A surface that mixes oily side chains with amides, hydroxyls and charges poses a chemical problem: a binder must cover the nonpolar parts while compensating the polar groups for the water they lose. Here an antibody Fv faces such a site on an Imm33 domain-containing immunity protein from Bacillota.

Target: MKTSSGLGGSVVSNNILKNIGDLKWCIKEEPVNDLDNGWRFLSDIDTEEFLANASNMSVCDWGTIIEIEPAIINIFDMPIGTDITLLSENNKKYFVYTDSGEKVVF

Starting design: VH: QITLKESGPTLVKPTQTLTLTCTFSGFSVDDGLIVASWIRQPPGKALEWLASIDYMDYKNNNPSLKSRLTVTKDTSKNQVVLTMTNMDPVDTATYYCARTNLLYYSKEDIFVWGQGTLVTVSS VL: DIQMTQSPSSLSTSVGDRVTITCRASQGIYKGLAWYQQKPGKAPKLLIYAASNLASGVASRFSGSGSGTDFTFTISSLQPEDVATYFCQQEYGPPGTFGQGTKLEIK

Structure prediction before any mutation:
Amino acid sequence: MKTSSGLGGSVVSNNILKNIGDLKWCIKEEPVNDLDNGWRFLSDIDTEEFLANASNMSVCDWGTIIEIEPAIINIFDMPIGTDITLLSENNKKYFVYTDSGEKVVF
Amino acid sequence: QITLKESGPTLVKPTQTLTLTCTFSGFSVDDGLIVASWIRQPPGKALEWLASIDYMDYKNNNPSLKSRLTVTKDTSKNQVVLTMTNMDPVDTATYYCARTNLLYYSKEDIFVWGQGTLVTVSS
Amino acid sequence: DIQMTQSPSSLSTSVGDRVTITCRASQGIYKGLAWYQQKPGKAPKLLIYAASNLASGVASRFSGSGSGTDFTFTISSLQPEDVATYFCQQEYGPPGTFGQGTKLEIK
Repeated sequence: MKTSSGLGGSVVSNNILKNIGDLKWCIKEEPVNDLDNGWRFLSDIDTEEFLANASNMSVCDWGTIIEIEPAIINIFDMPIGTDITLLSENNKKYFVYTDSGEKVVF
Repeated sequence: QITLKESGPTLVKPTQTLTLTCTFSGFSVDDGLIVASWIRQPPGKALEWLASIDYMDYKNNNPSLKSRLTVTKDTSKNQVVLTMTNMDPVDTATYYCARTNLLYYSKEDIFVWGQGTLVTVSS
Repeated sequence: DIQMTQSPSSLSTSVGDRVTITCRASQGIYKGLAWYQQKPGKAPKLLIYAASNLASGVASRFSGSGSGTDFTFTISSLQPEDVATYFCQQEYGPPGTFGQGTKLEIK
């Protein structure tokens, strides 16, 4: 398994990697090993059935995910338990906390 | 340059077990975000997906054949192996291995197929 | 399993003509569809991925469109080297089922 230097790997929906769906949800969970940075990235089209199949998820290094979706560049250090949604307004992308809708400020 | 080559017997008798090997060249079976798959094509008929194994060793088998199929990966030999039990004449087909790069944004060599190997199941 | 229904099963047309082939999925697969070209005795070659993206090194006369359940593959101006069987594959999730194929011939 390959990871980017220094920032580890994240679990990411294959729909994001395949450009079938767009990165929508970002959840930071407890890392399961030393290479895991805790971030999970889900797409706007991921159903419960899709997510239940582990073959539909991949481990992808941080640098590669930034190349796909640059909006995540500032979220890395957010605490475990973070649950945020990526939105777009006036061609600018921003995050809100998924539960409250409150805008994330960096 | 990424290439895949299937190898194994070309003639198998009914009830025997088929073992096919796919050897990767120019790319490690451990590298990146890849899925190795086996697909077959009976003469003059449609392609049928059989099984896959990804870089994390997660496996998927065609549900209609699932008890007959085993897919494994041998990193030291850069190979993926398909085992199919209880062969029958209807299993006569060209067997392909293929590699999918899950990272479609790379745009290079997203899907690479081997040349295929014809396996005939006959008495 | 997601069934892929491809039509027509065969097509005979002239050089320079526009060719259209369709695939229909038994359930929504969003943009999770690939199109392949296969010539006799050869392995399939990827032409289109994620419904509409042209694979590297593939001629611009090939295109794909659609999402959800209905997908279209087009050759804008048929060339002699395009004689082949064309098929779709759903790539949304395993098992990655294939269409039955369309055999394309020149009159």

All structures and binding outcomes here are computed estimates, and none has been measured. Binder residues carry HC (heavy chain) or LC (light chain), and unprefixed residues are the target's. Numbering is sequential along each chain. Each candidate is built from and compared with the parent, the best design so far.

Is LC I29S likely to make the binder stickier toward the target?

Result: No, likely much less sticky. LC I29, in CDR-L1, only grazes I20, yet serine leaves no reliably modelled complex. The isoleucine may support the shape of its own loop.

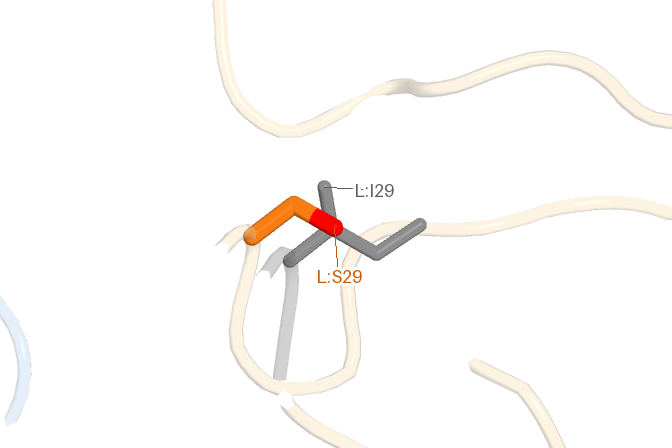
LC I29S, with the old side chain gray and the new one orange; target residues, blue in close-ups, are too distant to appear here. Here and below, any dashes link polar atoms that lie close in one sampled model; the description keeps to bonds found in a majority of the models.

Is LC Y92F bad news for predicted binding?

Result: Yes, very bad news. LC Y92, in CDR-L3, rests against F50, whereas the phenylalanine candidate cannot be placed with confidence. Only a hydroxyl is removed, and that packing contact does not explain so large a loss.

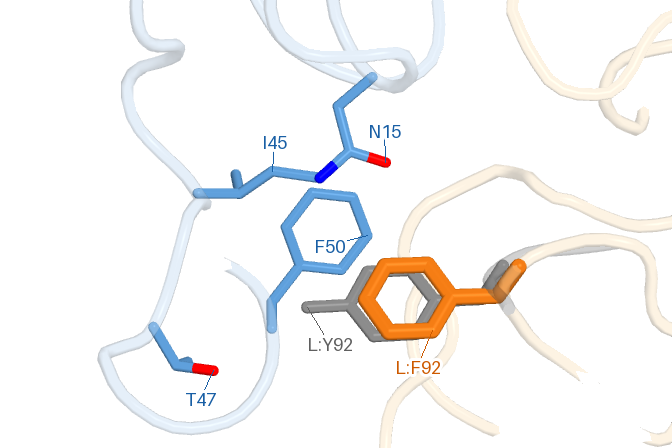
LC Y92F, laid onto the parent's pose, near target N15, I45, T47 and F50.

Does HC Y104E lose or gain predicted affinity relative to the parent?

Result: It loses predicted affinity. HC Y104, in CDR-H3, lies against K18 and forms a backbone-to-backbone hydrogen bond with L17. With glutamate the pose becomes uncertain, perhaps because the ring helps hold that backbone in place.

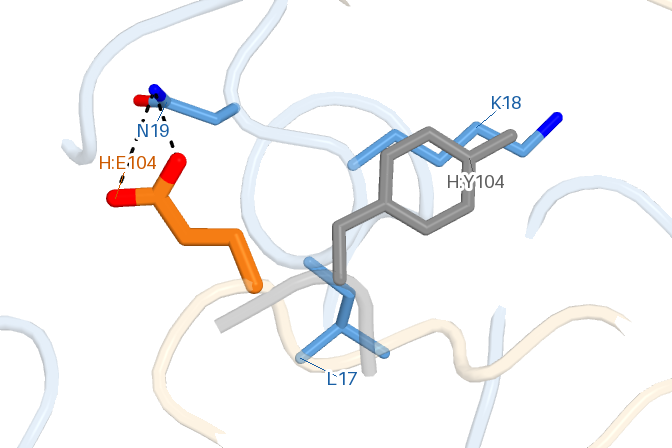
HC Y104E beside target L17, K18 and N19.

Where does HC Y105N land relative to the parent?

Result: On par in predicted binding, so the parent stays. In CDR-H3, HC Y105 packs against L17, N19 and I68 and hydrogen-bonds to N19. Asparagine merely brushes L17 and I68, suggesting that the tyrosine's contacts bring little net benefit.

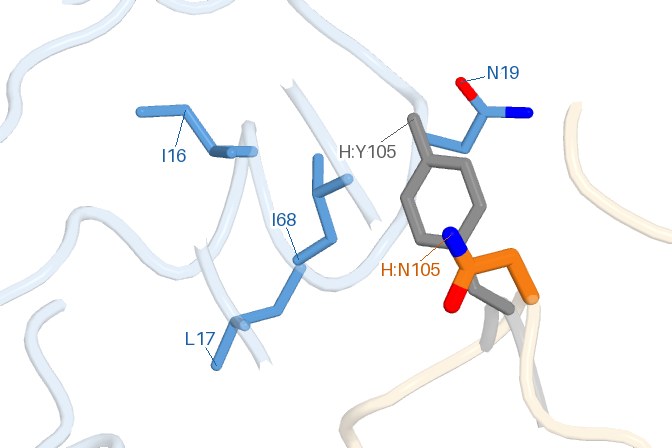
HC Y105N among target I16, L17, N19 and I68.

Is HC T100E likely to make the binder stickier?

Result: Yes, likely stickier, and this candidate becomes the parent. Threonine at this CDR-H3 position has no lasting target contact, while glutamate forms a salt bridge with K18. Pairing the lysine's positive charge probably accounts for the gain.

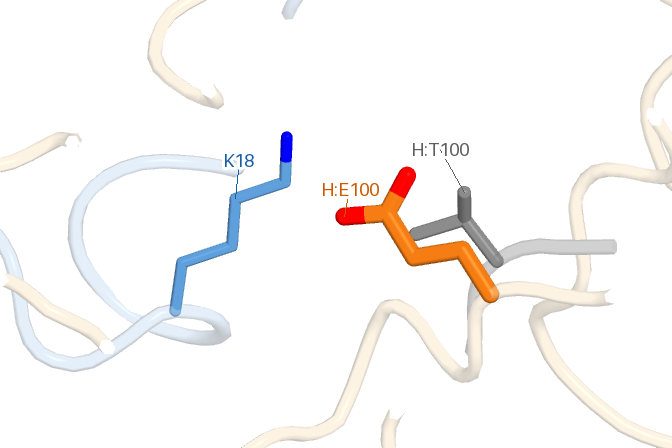
HC T100E with target K18.

Is LC E91I bad news for predicted binding?

Result: No, it is good news, and the edit is carried forward. This CDR-L3 residue hydrogen-bonds to K18 through its backbone both before and after, so the contacts do not explain the gain. Isoleucine may fit the loop better, or avoid the cost of partly burying a charge.

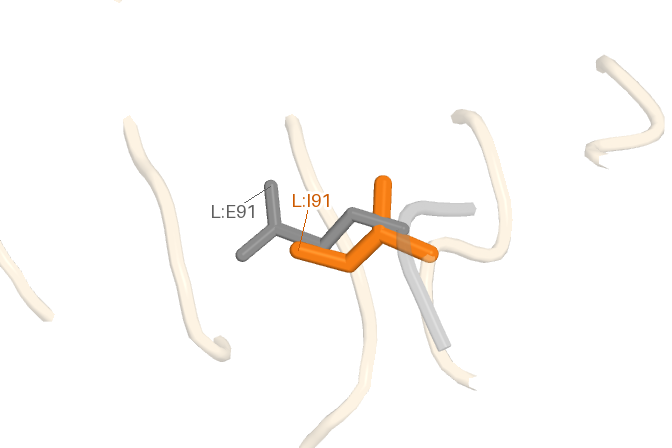
LC E91I, with no target residue near enough to be drawn.

Does HC Y104D lose or gain predicted affinity?

Result: It loses a great deal. Aspartate gives up both the backbone bond to L17 and the packing against K18. The loop seems to shift: HC L102 settles against L17 and K18, HC L103 leaves T64, and HC Y105 trades its N19 contacts for K18. As with glutamate, an acid appears a poor substitute for this ring, despite the nearby lysine.

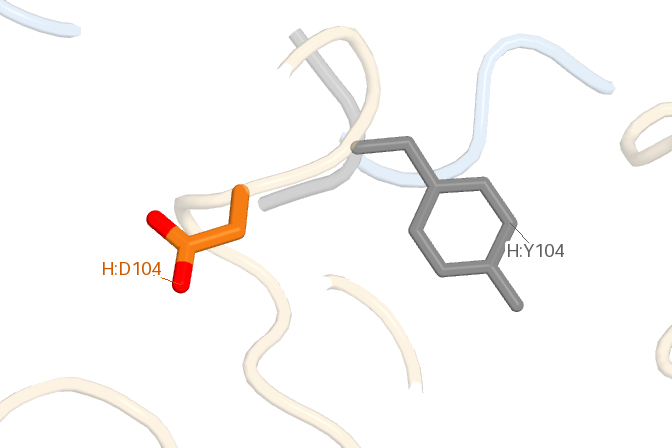
HC Y104D, with the parent laid onto the new pose and no target residue near enough to be drawn.

Where does a candidate with HC L102I, HC Y105R and LC Y92F land?

Result: Below the parent in predicted binding. In CDR-H3, HC I102 meets L17 and K18, where leucine meets N14. HC R105 keeps the N19 hydrogen bond and I68 contact but stops packing against L17 and N19. LC F92 lies against N15 and F50, so phenylalanine can be accommodated in this setting. No single edit can be blamed.

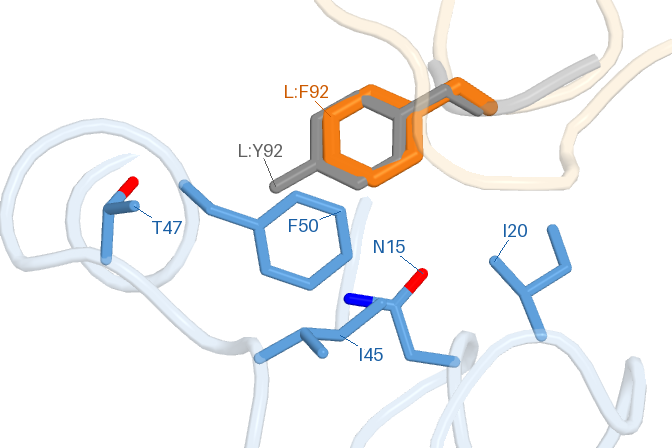
LC Y92F near target N15, I20, I45, T47 and F50.

Is LC N53T likely to make the binder stickier?

Result: No, likely unchanged, and the edit is not kept. LC N53, in CDR-L2, only skims N19, and threonine has no persistent contact. So faint a touch probably contributes little.

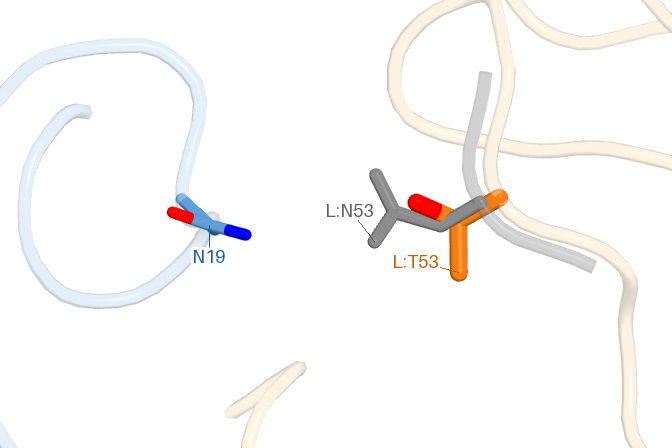
LC N53T beside target N19.

Is HC E100D bad news for predicted binding?

Result: Yes, it is bad news. Both acids form the salt bridge with K18, but aspartate is one methylene shorter. It may reach the lysine only with poorer geometry or some strain in the loop.

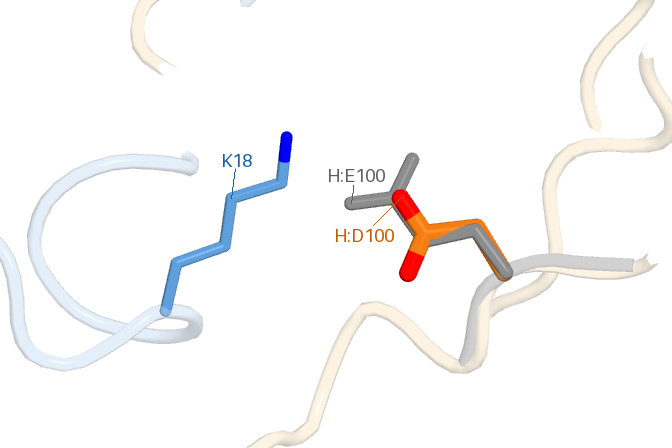
HC E100D with target K18.

Does combining HC E100T, HC Y105L and HC F111A lose or gain predicted affinity?

Result: It loses heavily. Threonine removes the K18 salt bridge, and HC L105 retains just a light touch on I68, against which HC L103 now packs. Neither residue at HC 111, also in CDR-H3, steadily contacts the target. The lost charge pair probably contributes, and alanine may weaken the loop's support, but these effects are not separated.

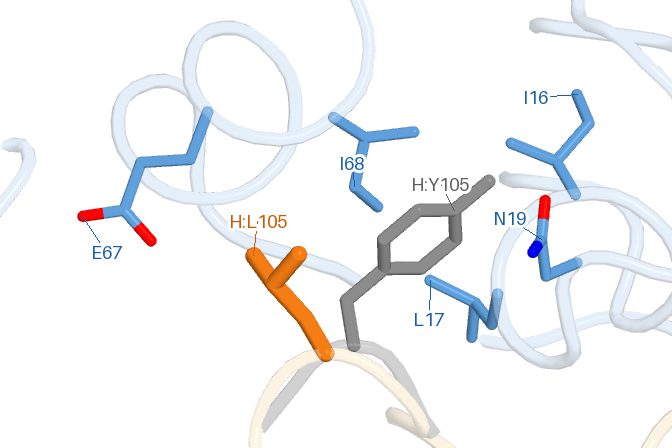
HC Y105L among target I16, L17, N19, E67 and I68.

Where does HC E100Y land relative to the parent?

Result: Far below it in predicted binding. The acid that pairs with K18 is gone, and no dependable pose emerges. Since uncharged threonine allows a pose in earlier designs, the ring's bulk may be an added problem.

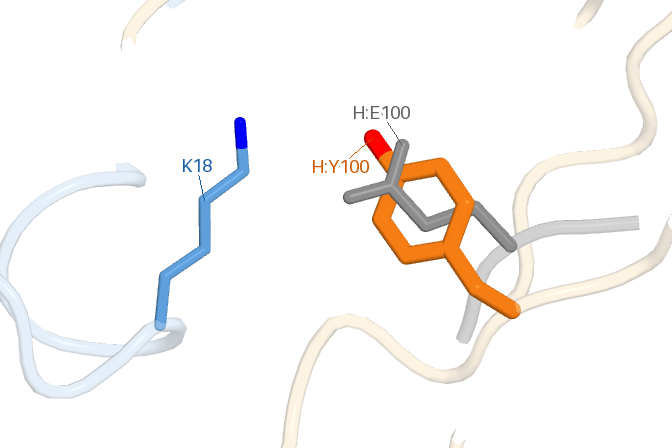
HC E100Y with target K18.

Are HC G32S, HC L103D and LC P95T together likely to make the binder stickier?

Result: Yes, likely stickier, and all three enter the parent. HC S32, in CDR-H1, gains a light touch on V59. In CDR-H3, HC D103 exchanges leucine's packing against T64 for glancing contacts with L17, T64 and I68. LC 95, in CDR-L3, has no steady contact either way. Elsewhere, HC M56 gains packing against V59, while HC Y55 loses it against S58. The interface may settle differently, but no one edit earns the credit.

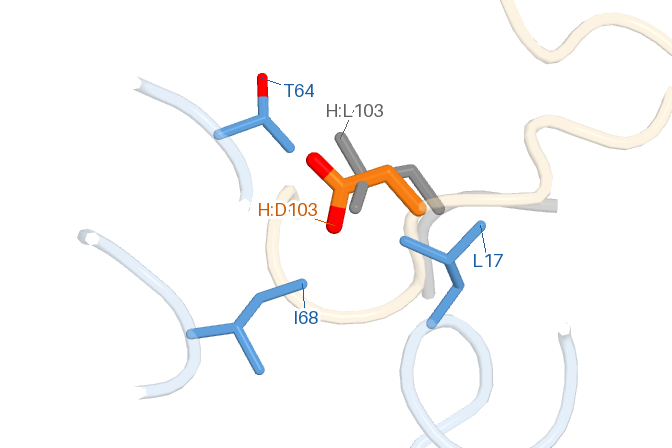
HC L103D near target L17, T64 and I68.

Is the combination of HC Y104D, HC Y105R and LC Y30P bad news for predicted binding?

Result: Yes, very bad news. This time HC D104 keeps the L17 backbone bond and K18 packing, and LC P30, in CDR-L1, still meets I45. HC R105 leaves L17 and N19, keeps I68 and forms a salt bridge with E67. HC L33 gains packing against C60, and HC L102 against N14 and K18. These contacts do not readily explain the loss, though replacing three aromatic rings may spoil the fit.

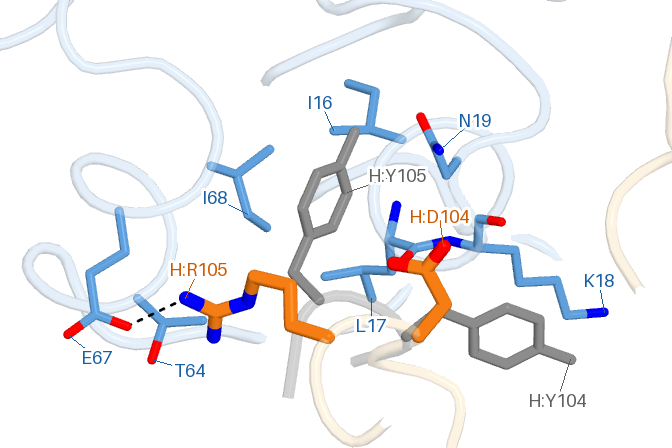
HC Y105R and HC Y104D among target I16, L17, K18, N19, T64, E67 and I68.

Does LC I29D lose or gain predicted affinity?

Result: It loses a great deal. Isoleucine hardly reaches I20, but aspartate, like serine, leaves the binder without a trustworthy pose. Both polar replacements point to a hydrophobic, structural role within CDR-L1.

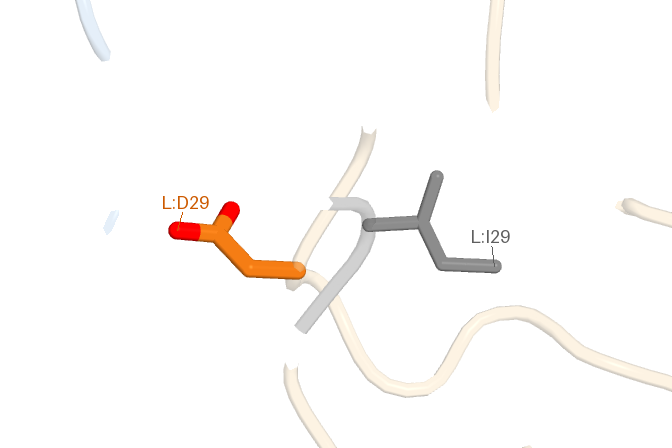
LC I29D, laid onto the parent's pose, with no target residue near enough to be drawn.

Where does HC L102I alone land relative to the parent?

Result: Below it in predicted binding. In this parent, leucine lightly touches N14, L17, K18 and S58. Isoleucine presses more closely on L17 and K18, and HC Y55 regains S58. Closer packing does not pay here, possibly because branching next to the backbone strains CDR-H3.

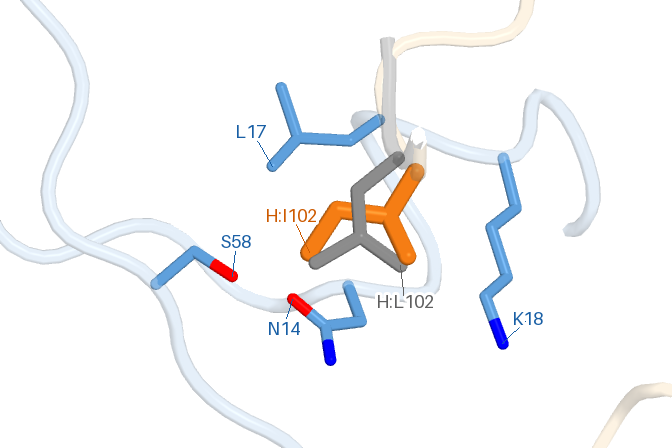
HC L102I among target N14, L17, K18 and S58.

The best design overall carries HC G32S, HC T100E, HC L103D, LC E91I and LC P95T. It is predicted to bind far better than the start, with a confidently modelled interface.

Final design: VH: QITLKESGPTLVKPTQTLTLTCTFSGFSVDDSLIVASWIRQPPGKALEWLASIDYMDYKNNNPSLKSRLTVTKDTSKNQVVLTMTNMDPVDTATYYCARENLDYYSKEDIFVWGQGTLVTVSS VL: DIQMTQSPSSLSTSVGDRVTITCRASQGIYKGLAWYQQKPGKAPKLLIYAASNLASGVASRFSGSGSGTDFTFTISSLQPEDVATYFCQQIYGPTGTFGQGTKLEIK

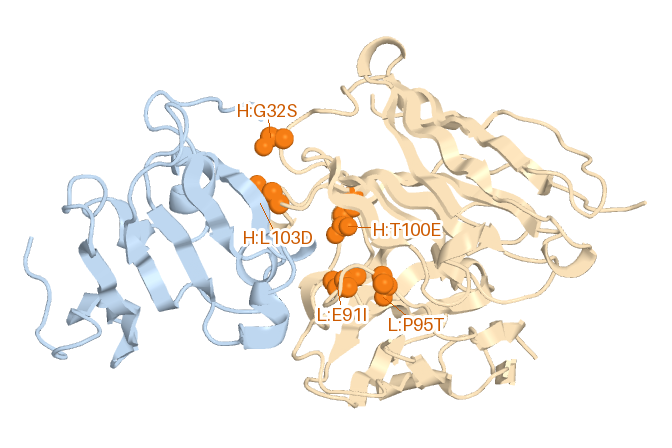
The final complex, with the target pale blue, the binder pale orange and side chains that differ from the start as orange spheres.

The predictions favor a binder organized around target K18. Glutamate at HC 100 pairs with its charge and does better than aspartate, threonine or tyrosine. Tyrosine at HC 104 lies against it while bonding to the L17 backbone. LC 91 binds it through the main chain, with isoleucine preferred to glutamate.

Around that center, they favor tyrosine at LC 92 against N15 and F50, leucine over isoleucine at HC 102, and hydrophobic isoleucine at LC 29. HC S32, HC D103 and LC T95 are supported only as a set. HC Y105 covers L17, N19 and I68, although asparagine does about as well in the starting design. HC Y55, HC M56, HC Y58 and HC N60 engage A54, S55 and V59, while LC Y30, LC K31 and LC A50 meet I45, I20 and N19, but none of these is varied alone.

The predictions argue against acids at HC 104, small polar residues at LC 29 and a bulky ring at HC 100. They also caution against judging an edit by its contacts alone, since a residue that scarcely reaches the target can matter more than one that touches it widely.